Interviewer: The target is a DUF2147 domain-containing protein from Fusobacteriaceae: MKFFFIFIVLSINIMGKSFEGYWLIPSGKTIIHITQENKEFSGHVVWLKNPLYPKRDPMESEIQIDRRNPDPLLRNRKVMGLKVVGNMKLDSKNSNILKDGWVYDSWNGKKYYGKAVLSEPDILKLKGSLDPWGIFGYSQKCTRIVSPEKYGLPLLK

The starting design is a 74-residue minibinder: EDEFYFFFEEQTAKQRVENFSSELPDNLEDFLKLVEEADDDDDDDGGGGLSEEDLEIILEAYLEYLEMVEEYNQ

Predicted complex (target, then binder):
Amino acid sequence: MKFFFIFIVLSINIMGKSFEGYWLIPSGKTIIHITQENKEFSGHVVWLKNPLYPKRDPMESEIQIDRRNPDPLLRNRKVMGLKVVGNMKLDSKNSNILKDGWVYDSWNGKKYYGKAVLSEPDILKLKGSLDPWGIFGYSQKCTRIVSPEKYGLPLLK
Amino acid sequence: EDEFYFFFEEQTAKQRVENFSSELPDNLEDFLKLVEEADDDDDDDGGGGLSEEDLEIILEAYLEYLEMVEEYNQ
Repeated sequence: MKFFFIFIVLSINIMGKSFEGYWLIPSGKTIIHITQENKEFSGHVVWLKNPLYPKRDPMESEIQIDRRNPDPLLRNRKVMGLKVVGNMKLDSKNSNILKDGWVYDSWNGKKYYGKAVLSEPDILKLKGSLDPWGIFGYSQKCTRIVSPEKYGLPLLK
Repeated sequence: EDEFYFFFEEQTAKQRVENFSSELPDNLEDFLKLVEEADDDDDDDGGGGLSEEDLEIILEAYLEYLEMVEEYNQ
């Protein structure tokens, strides 16, 4: 029966794709785009509610940049498009978990050990920690963007 | 309301400490459970239990967390 083969193929094709997509940070101010290349997942900033620095910032009205990066050669790169999640790998025991990655916070220039959990199909718990195991860290619940056109984002394939 | 702030977004020292404290247990027994659960998840290269090197990494992370707390209190 062709339905049986199609169901199996569709099931295989969605492995790992559940993490891919546009994810809204809980504050509502940033969207990251998580993509997969080979067996690794990464995330880039694709939308900022406020792409310019606010009035009380020393760089008021300037485009946000990676100004606190420890490497001065990287400080002029824009936050828009910045890779902020990297090297995430599927857990061998649980396909709803990404592990052994990193999360980068451009506001303090610090890279944290990174993990992610799909607690629900549209909720991604993204954790950054000081240790590789996630003991000294915290999680943020990101929500999947289902209408990317509302943010001027291209539809996903 | 700036009490919720997140990776990739501006944080005060207070907000950073509050975030990192929010998932830490307030007693030794639950803390040891977190360490044991982390050990179960990390099994590349055939390591059983947390090595002395792993415990040193955990201690360094704890000391870094304490520096964060000290910075907030100043």

Where do they meet?

Designer: The binder's N-terminal loop sets Phe7 and Phe8 into a hydrophobic patch that includes target Ile25, Val84, Val103 and Leu126. Its two helices cover the target loop from Leu130 to Phe136. All structures and binding effects here are inferred by computation, not measured. Each trial modifies the incumbent, the best design so far.

Interviewer: Does Phe8→Leu + Glu10→Pro + Gly47→Leu in the binder strengthen or weaken the complex?

Designer: It is predicted to weaken it greatly. Binder Phe8 normally occupies the hydrophobic patch, Glu10 leans on target Trp107, and Gly47 has no steady partner. The variant has no reliable pose, so blaming the lost ring or proline's rigid backbone is only a guess.

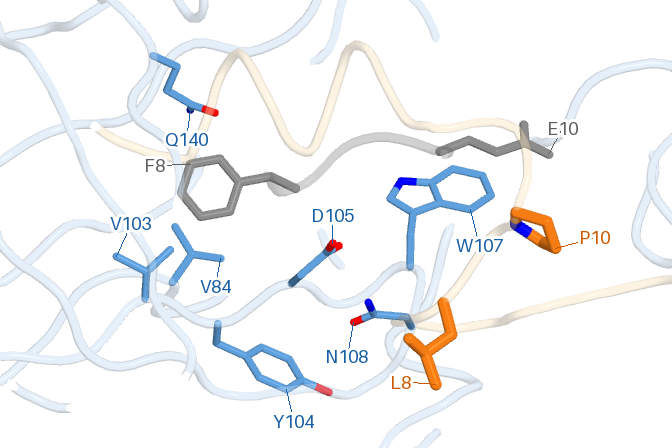
Phe8→Leu + Glu10→Pro overlaid on the earlier pose near target Val84, Val103 and Trp107, with old side chains gray, new ones orange and target residues blue. These views use one predicted model apiece and draw its polar contacts as dashes; some don't hold up in repeat predictions, and the text doesn't count them.

Interviewer: Characterise the effect of Glu10→Phe + Phe31→Tyr.

Designer: Very unfavourable: predicted binding suffers. The original residues touch target Trp107 and the Ile135–Phe136 pair, respectively. Tyrosine's hydroxyl may suit that greasy pair poorly, but the variant cannot be placed confidently and neither swap is isolated.

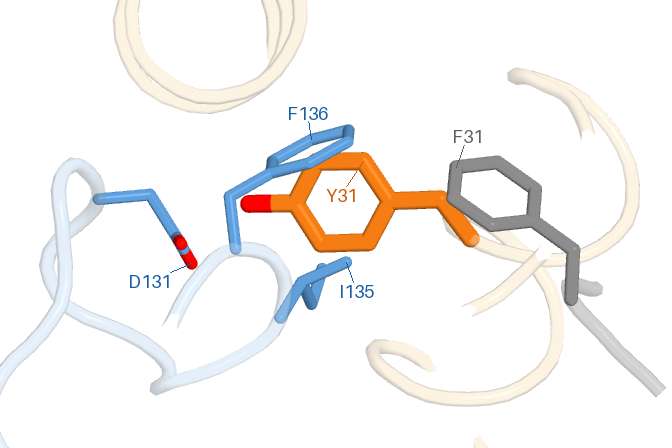
Phe31→Tyr overlaid on the earlier pose beside target Asp131, Ile135 and Phe136.

Interviewer: So if I introduce Asp2→Arg + Leu24→Phe + Glu64→Asp, does binding go down?

Designer: Yes, predicted binding drops sharply. Binder Asp2 has no stable contact, Leu24 meets target Phe136, and binder Glu64 forms a salt bridge with target Lys110. Phenylalanine might crowd and aspartate might fall short, though there is no dependable pose to check.

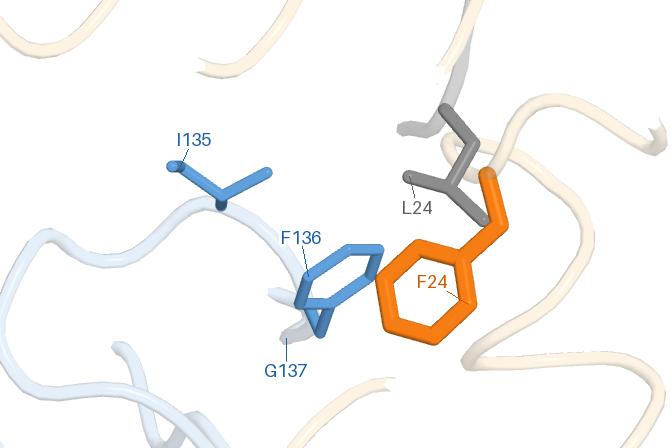
Leu24→Phe beside target Ile135, Phe136 and Gly137.

Interviewer: Is Phe6→Met + Phe8→Leu likely to be harmful?

Designer: Yes, it is predicted to be harmful. Both rings rest on target Ile25, and binder Phe8 also reaches target Val84, Val103 and Leu126. Their replacements only graze the surface, suggesting that they fill this region less well.

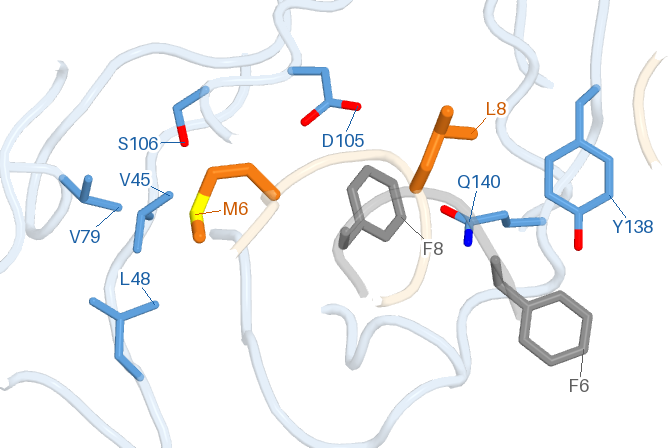
Phe6→Met + Phe8→Leu near target Asp105, Tyr138 and Gln140, with the old binder overlaid on the new pose.

Interviewer: Judge the Arg16→Lys + Tyr62→Arg variant: does binding drop?

Designer: Yes, computed binding drops steeply. Binder Arg16 only brushes target Asn108 and Tyr112, while binder Tyr62 lies against target Phe136. A charge beside that hydrophobic loop could be costly, but the variant's placement is too uncertain to tell.

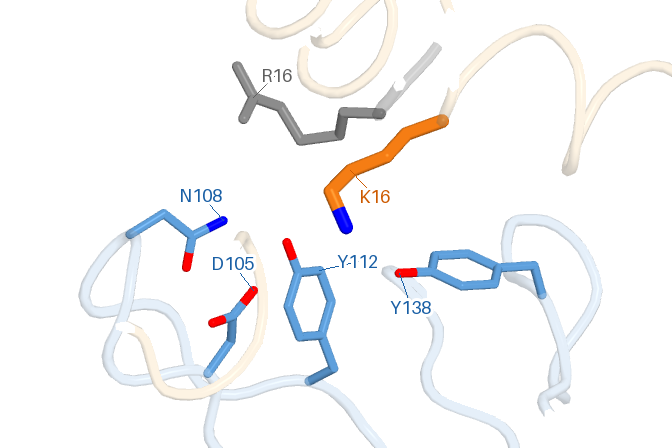
Arg16→Lys overlaid on the earlier pose near target Asp105, Asn108 and Tyr112.

Interviewer: Label Glu10→Val + Asn19→Thr + Ile58→Leu as gain, loss or neutral.

Designer: A large predicted loss. In order, the original residues touch target Trp107, Tyr138, and the Trp133–Ile135 pair. Each swap alters side-chain branching, which could disturb the fit, but no trustworthy pose emerges to show how.

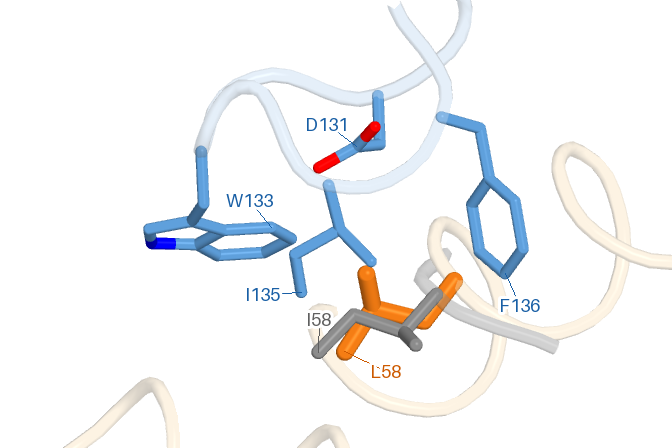
Ile58→Leu beside target Trp133, Ile135 and Phe136.

Interviewer: Does Asp2→Glu + Phe6→Thr + Tyr65→Phe strengthen or weaken the complex?

Designer: It is predicted to strengthen it, and becomes the incumbent. Binder position 6 trades packing against target Ile25, Pro26 and Gln140 for a backbone hydrogen bond to Tyr138 and a hydrogen bond to Gln140. Binder position 2 stays unengaged, position 65 keeps target Phe136, and binder Arg16 gains a salt bridge with target Asp105. Threonine's bonds are a plausible cause, though the swaps come together.

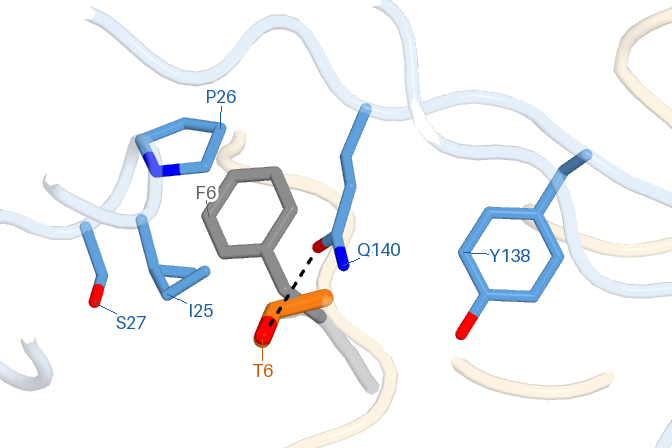
Phe6→Thr among target Ile25, Pro26, Tyr138 and Gln140.

Interviewer: Characterise the effect of Tyr5→Met + Phe7→Met + Glu23→Leu.

Designer: Strongly unfavourable for modelled binding. All three positions let go of target Tyr138. Binder Met7 also misses target Tyr112 and Gly128, and binder Leu23 cannot reproduce glutamate's polar bonds to target Lys127 and Ser139. The damage may well be shared.

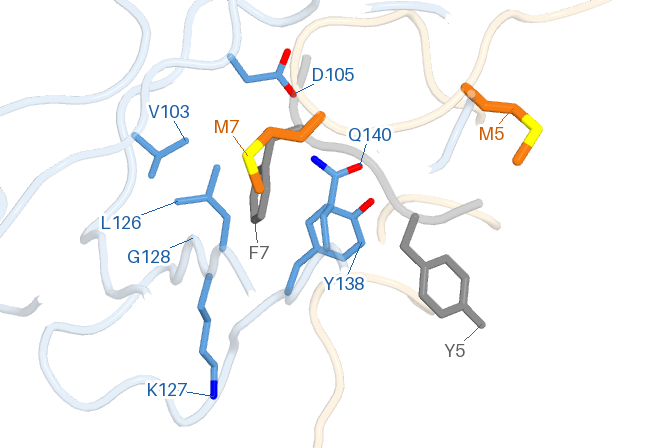
Tyr5→Met + Phe7→Met near target Val103, Tyr138 and Gln140.

Interviewer: If I introduce Tyr62→Ala, does binding go down?

Designer: No, predicted binding goes up, making this the incumbent. Alanine still touches target Phe136, and binder Asn27 gains hydrogen bonds to target Lys127 and the Gly134 backbone, although binder Arg16 and Glu23 lose their salt bridges. Removing bulk may let the helices settle better against the target loop.

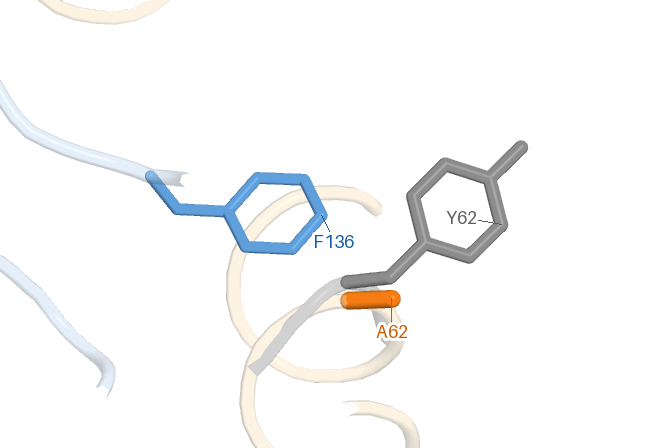
Tyr62→Ala beside target Phe136.

Interviewer: Is Phe4→Gln likely to be harmful?

Designer: Yes, it is expected to harm binding. The ring lies against target Pro26 and Gln140, whereas glutamine only skims that area. Binder Asn27 also loses its bonds to target Lys127 and Gly134, so the cost may extend beyond the swapped position.

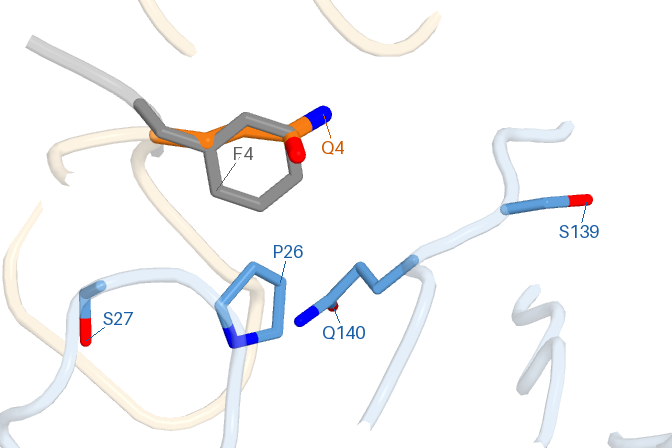
Phe4→Gln near target Pro26, Ser27, Ser139 and Gln140.

Interviewer: Judge Phe4→Tyr: does binding drop?

Designer: No, predicted binding holds about steady, and the incumbent stays. Tyrosine makes no lasting target contact, so lost packing alone cannot explain the glutamine result.

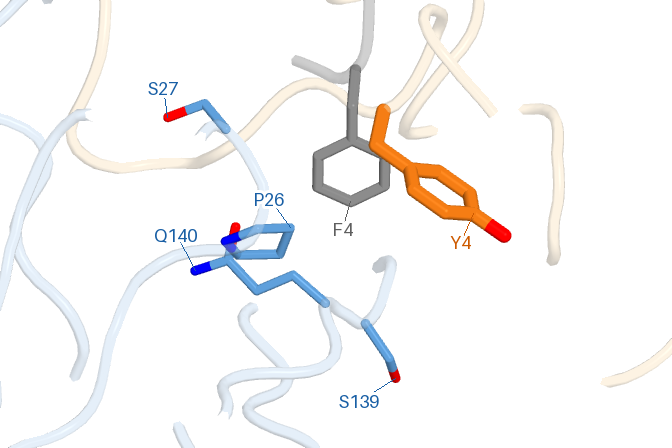
Phe4→Tyr near target Pro26, Ser27, Ser139 and Gln140.

Interviewer: Is Phe7→His + Asp54→Asn + Ala62→Arg a gain, a loss or neutral?

Designer: A large computed loss. Histidine gives up all of binder Phe7's contacts, including target Val103, Tyr112 and Tyr138, and the binder shifts. The other two positions still touch target Trp133 and Phe136. The more polar ring is a likely culprit, though restored bulk at binder position 62 may contribute.

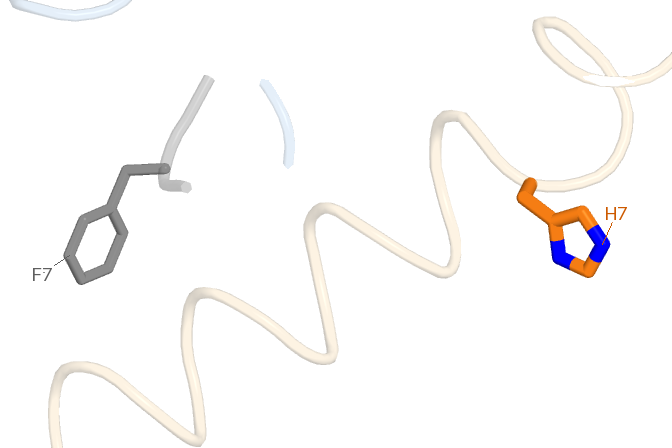
Phe7→His with the old binder overlaid on the new pose and no target residue in view.

Interviewer: Does Tyr5→Lys + Ile57→Met strengthen or weaken the complex?

Designer: It strengthens the modelled complex, and both swaps join the incumbent. Lysine rests on target Tyr138, which tyrosine only brushes, perhaps using its long hydrocarbon stem. Methionine keeps target Pro132 and Trp133. Binder Thr6 regains its backbone bond to target Tyr138 while shedding some packing. Neither swap can take sole credit.

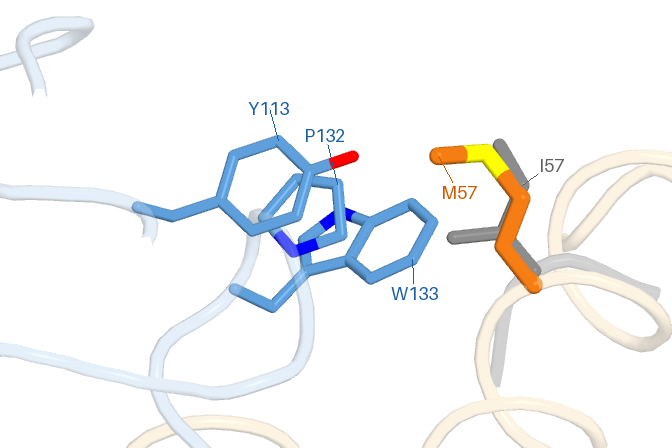
Ile57→Met beside target Tyr113, Pro132 and Trp133.

Interviewer: Characterise the effect of Glu1→Gln + Glu3→Lys + Phe20→Met.

Designer: Neutral: predicted binding is essentially unaltered, so the incumbent stands. Binder positions 1 and 3 have little or no contact either way. Methionine loses target Tyr112 but keeps Leu130, Phe136, Gly137 and Tyr138, suggesting that a flexible hydrophobic chain can serve here.

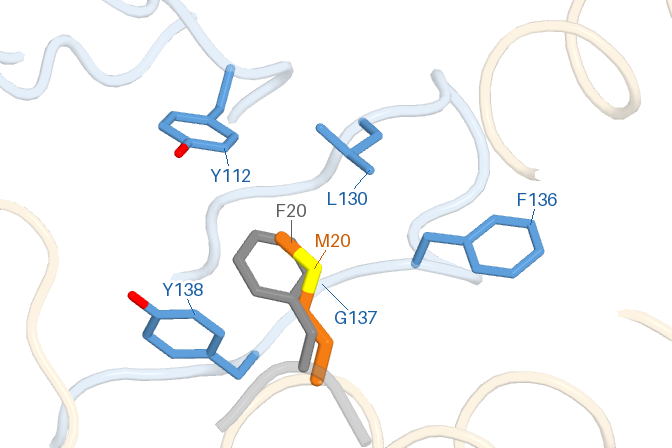
Phe20→Met among target Tyr112, Leu130, Phe136 and Tyr138.

Interviewer: So if I introduce Thr6→Tyr, does binding go down?

Designer: Yes, predicted binding falls a long way. Tyrosine lies against target Ile25, Pro26, Ser27 and Gln140 but lacks threonine's hydrogen bonds, and binder Lys5 leaves target Tyr138. This lone swap suggests that a small residue bonding to the target strand is worth more here than a ring's packing.

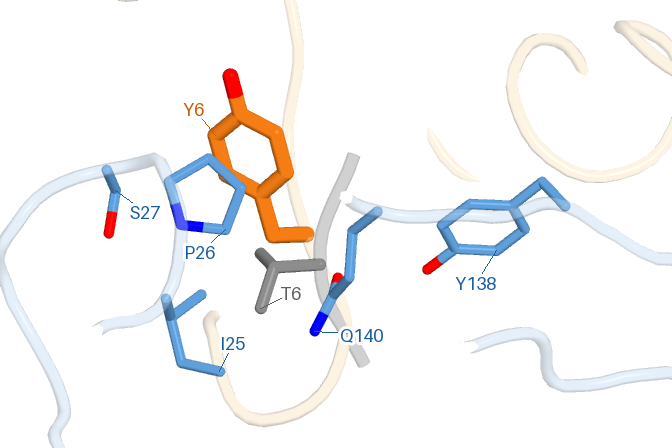
Thr6→Tyr among target Ile25, Pro26, Tyr138 and Gln140.

Interviewer: Is Thr6→Phe + Phe8→Leu + Glu10→Pro likely to be harmful?

Designer: Yes, very harmful in the prediction. Binder position 6 exchanges its hydrogen bonds for contact with target Ile25, leucine leaves the hydrophobic patch, and proline leaves target Trp107. The pose moves, plausibly because several neighbouring anchors go at once.

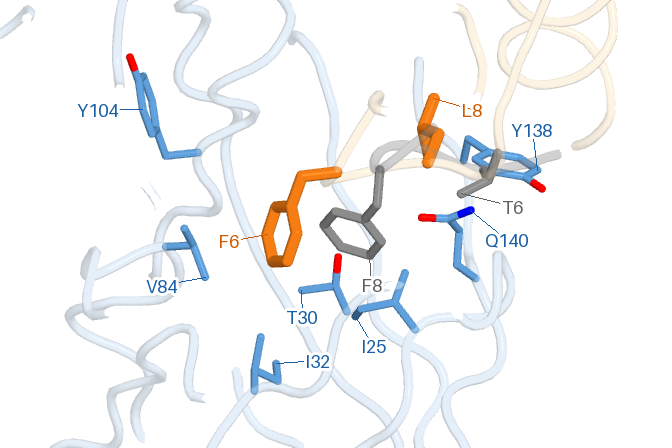
Thr6→Phe + Phe8→Leu near target Ile25, Val84 and Gln140, with the old binder overlaid on the new pose.

Interviewer: Judge Phe8→His + Glu10→Asp + Phe31→Leu: does binding drop?

Designer: Yes, computed binding drops heavily. Histidine loses the hydrophobic patch, the shorter aspartate scarcely reaches target Trp107, and the binder shifts, breaking its Thr6 hydrogen bonds. Leucine retains target Trp133 and Ile135, so the two loop swaps look more responsible.

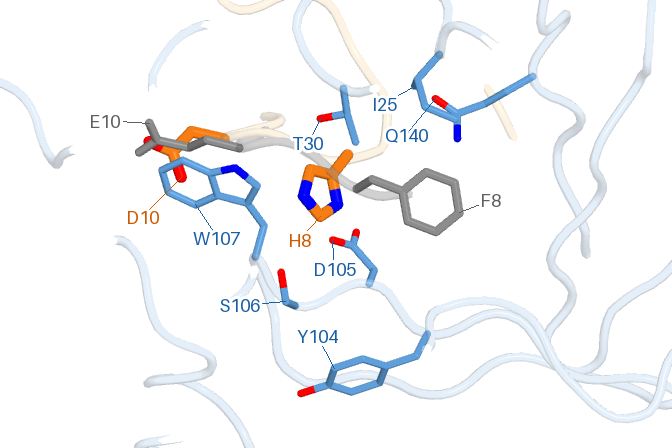
Phe8→His + Glu10→Asp near target Ile25, Tyr104 and Trp107.

Interviewer: Label Asn27→Gln as gain, loss or neutral.

Designer: A large predicted loss. Asparagine hydrogen-bonds to target Lys127 and the backbones of Gly134, Ile135 and Gly137. Glutamine keeps the Ile135 and Gly137 bonds but loses the others, and binder Thr6 loses its bond to target Gln140. The extra methylene probably puts the same amide out of position.

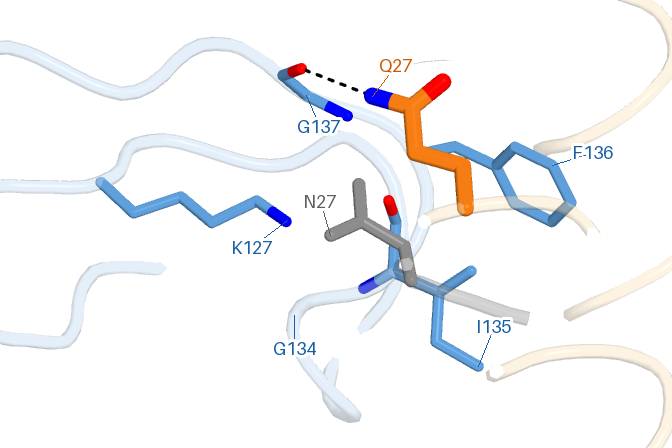
Asn27→Gln beside target Lys127, Gly134, Ile135 and Gly137.

Interviewer: Which design comes out best overall?

Designer: The one carrying Asp2→Glu + Tyr5→Lys + Phe6→Thr + Ile57→Met + Tyr62→Ala + Tyr65→Phe. It is predicted to bind far better than the start, with a confidently modelled interface: EEEFKTFFEEQTAKQRVENFSSELPDNLEDFLKLVEEADDDDDDDGGGGLSEEDLEMILEAALEFLEMVEEYNQ

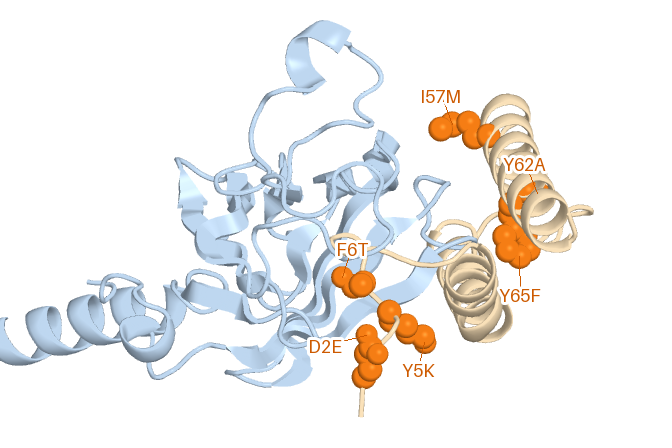
The whole final complex, with the target pale blue, the binder pale orange and side chains that differ from the start as orange spheres.

Interviewer: What does this target want from a binder?

Designer: In the binder's loop, the predictions favor Phe7 and Phe8 on the hydrophobic patch, a small hydrogen-bonding Thr6 beside target Tyr138 and Gln140, and binder Glu10 against target Trp107. Every variant replacing binder position 7, 8 or 10 fares worse, although always alongside other swaps.

On the binder's helices, they favor asparagine's short amide at 27 and little bulk at 62. Hydrophobic side chains at 20, 24, 31, 57, 58 and 65 cover the target loop around Trp133 and Phe136, with methionine apparently acceptable at 20 and 57.

The clearest things to avoid, each predicted from a single swap, are tyrosine at binder position 6 and glutamine at 27 or, less severely, at 4.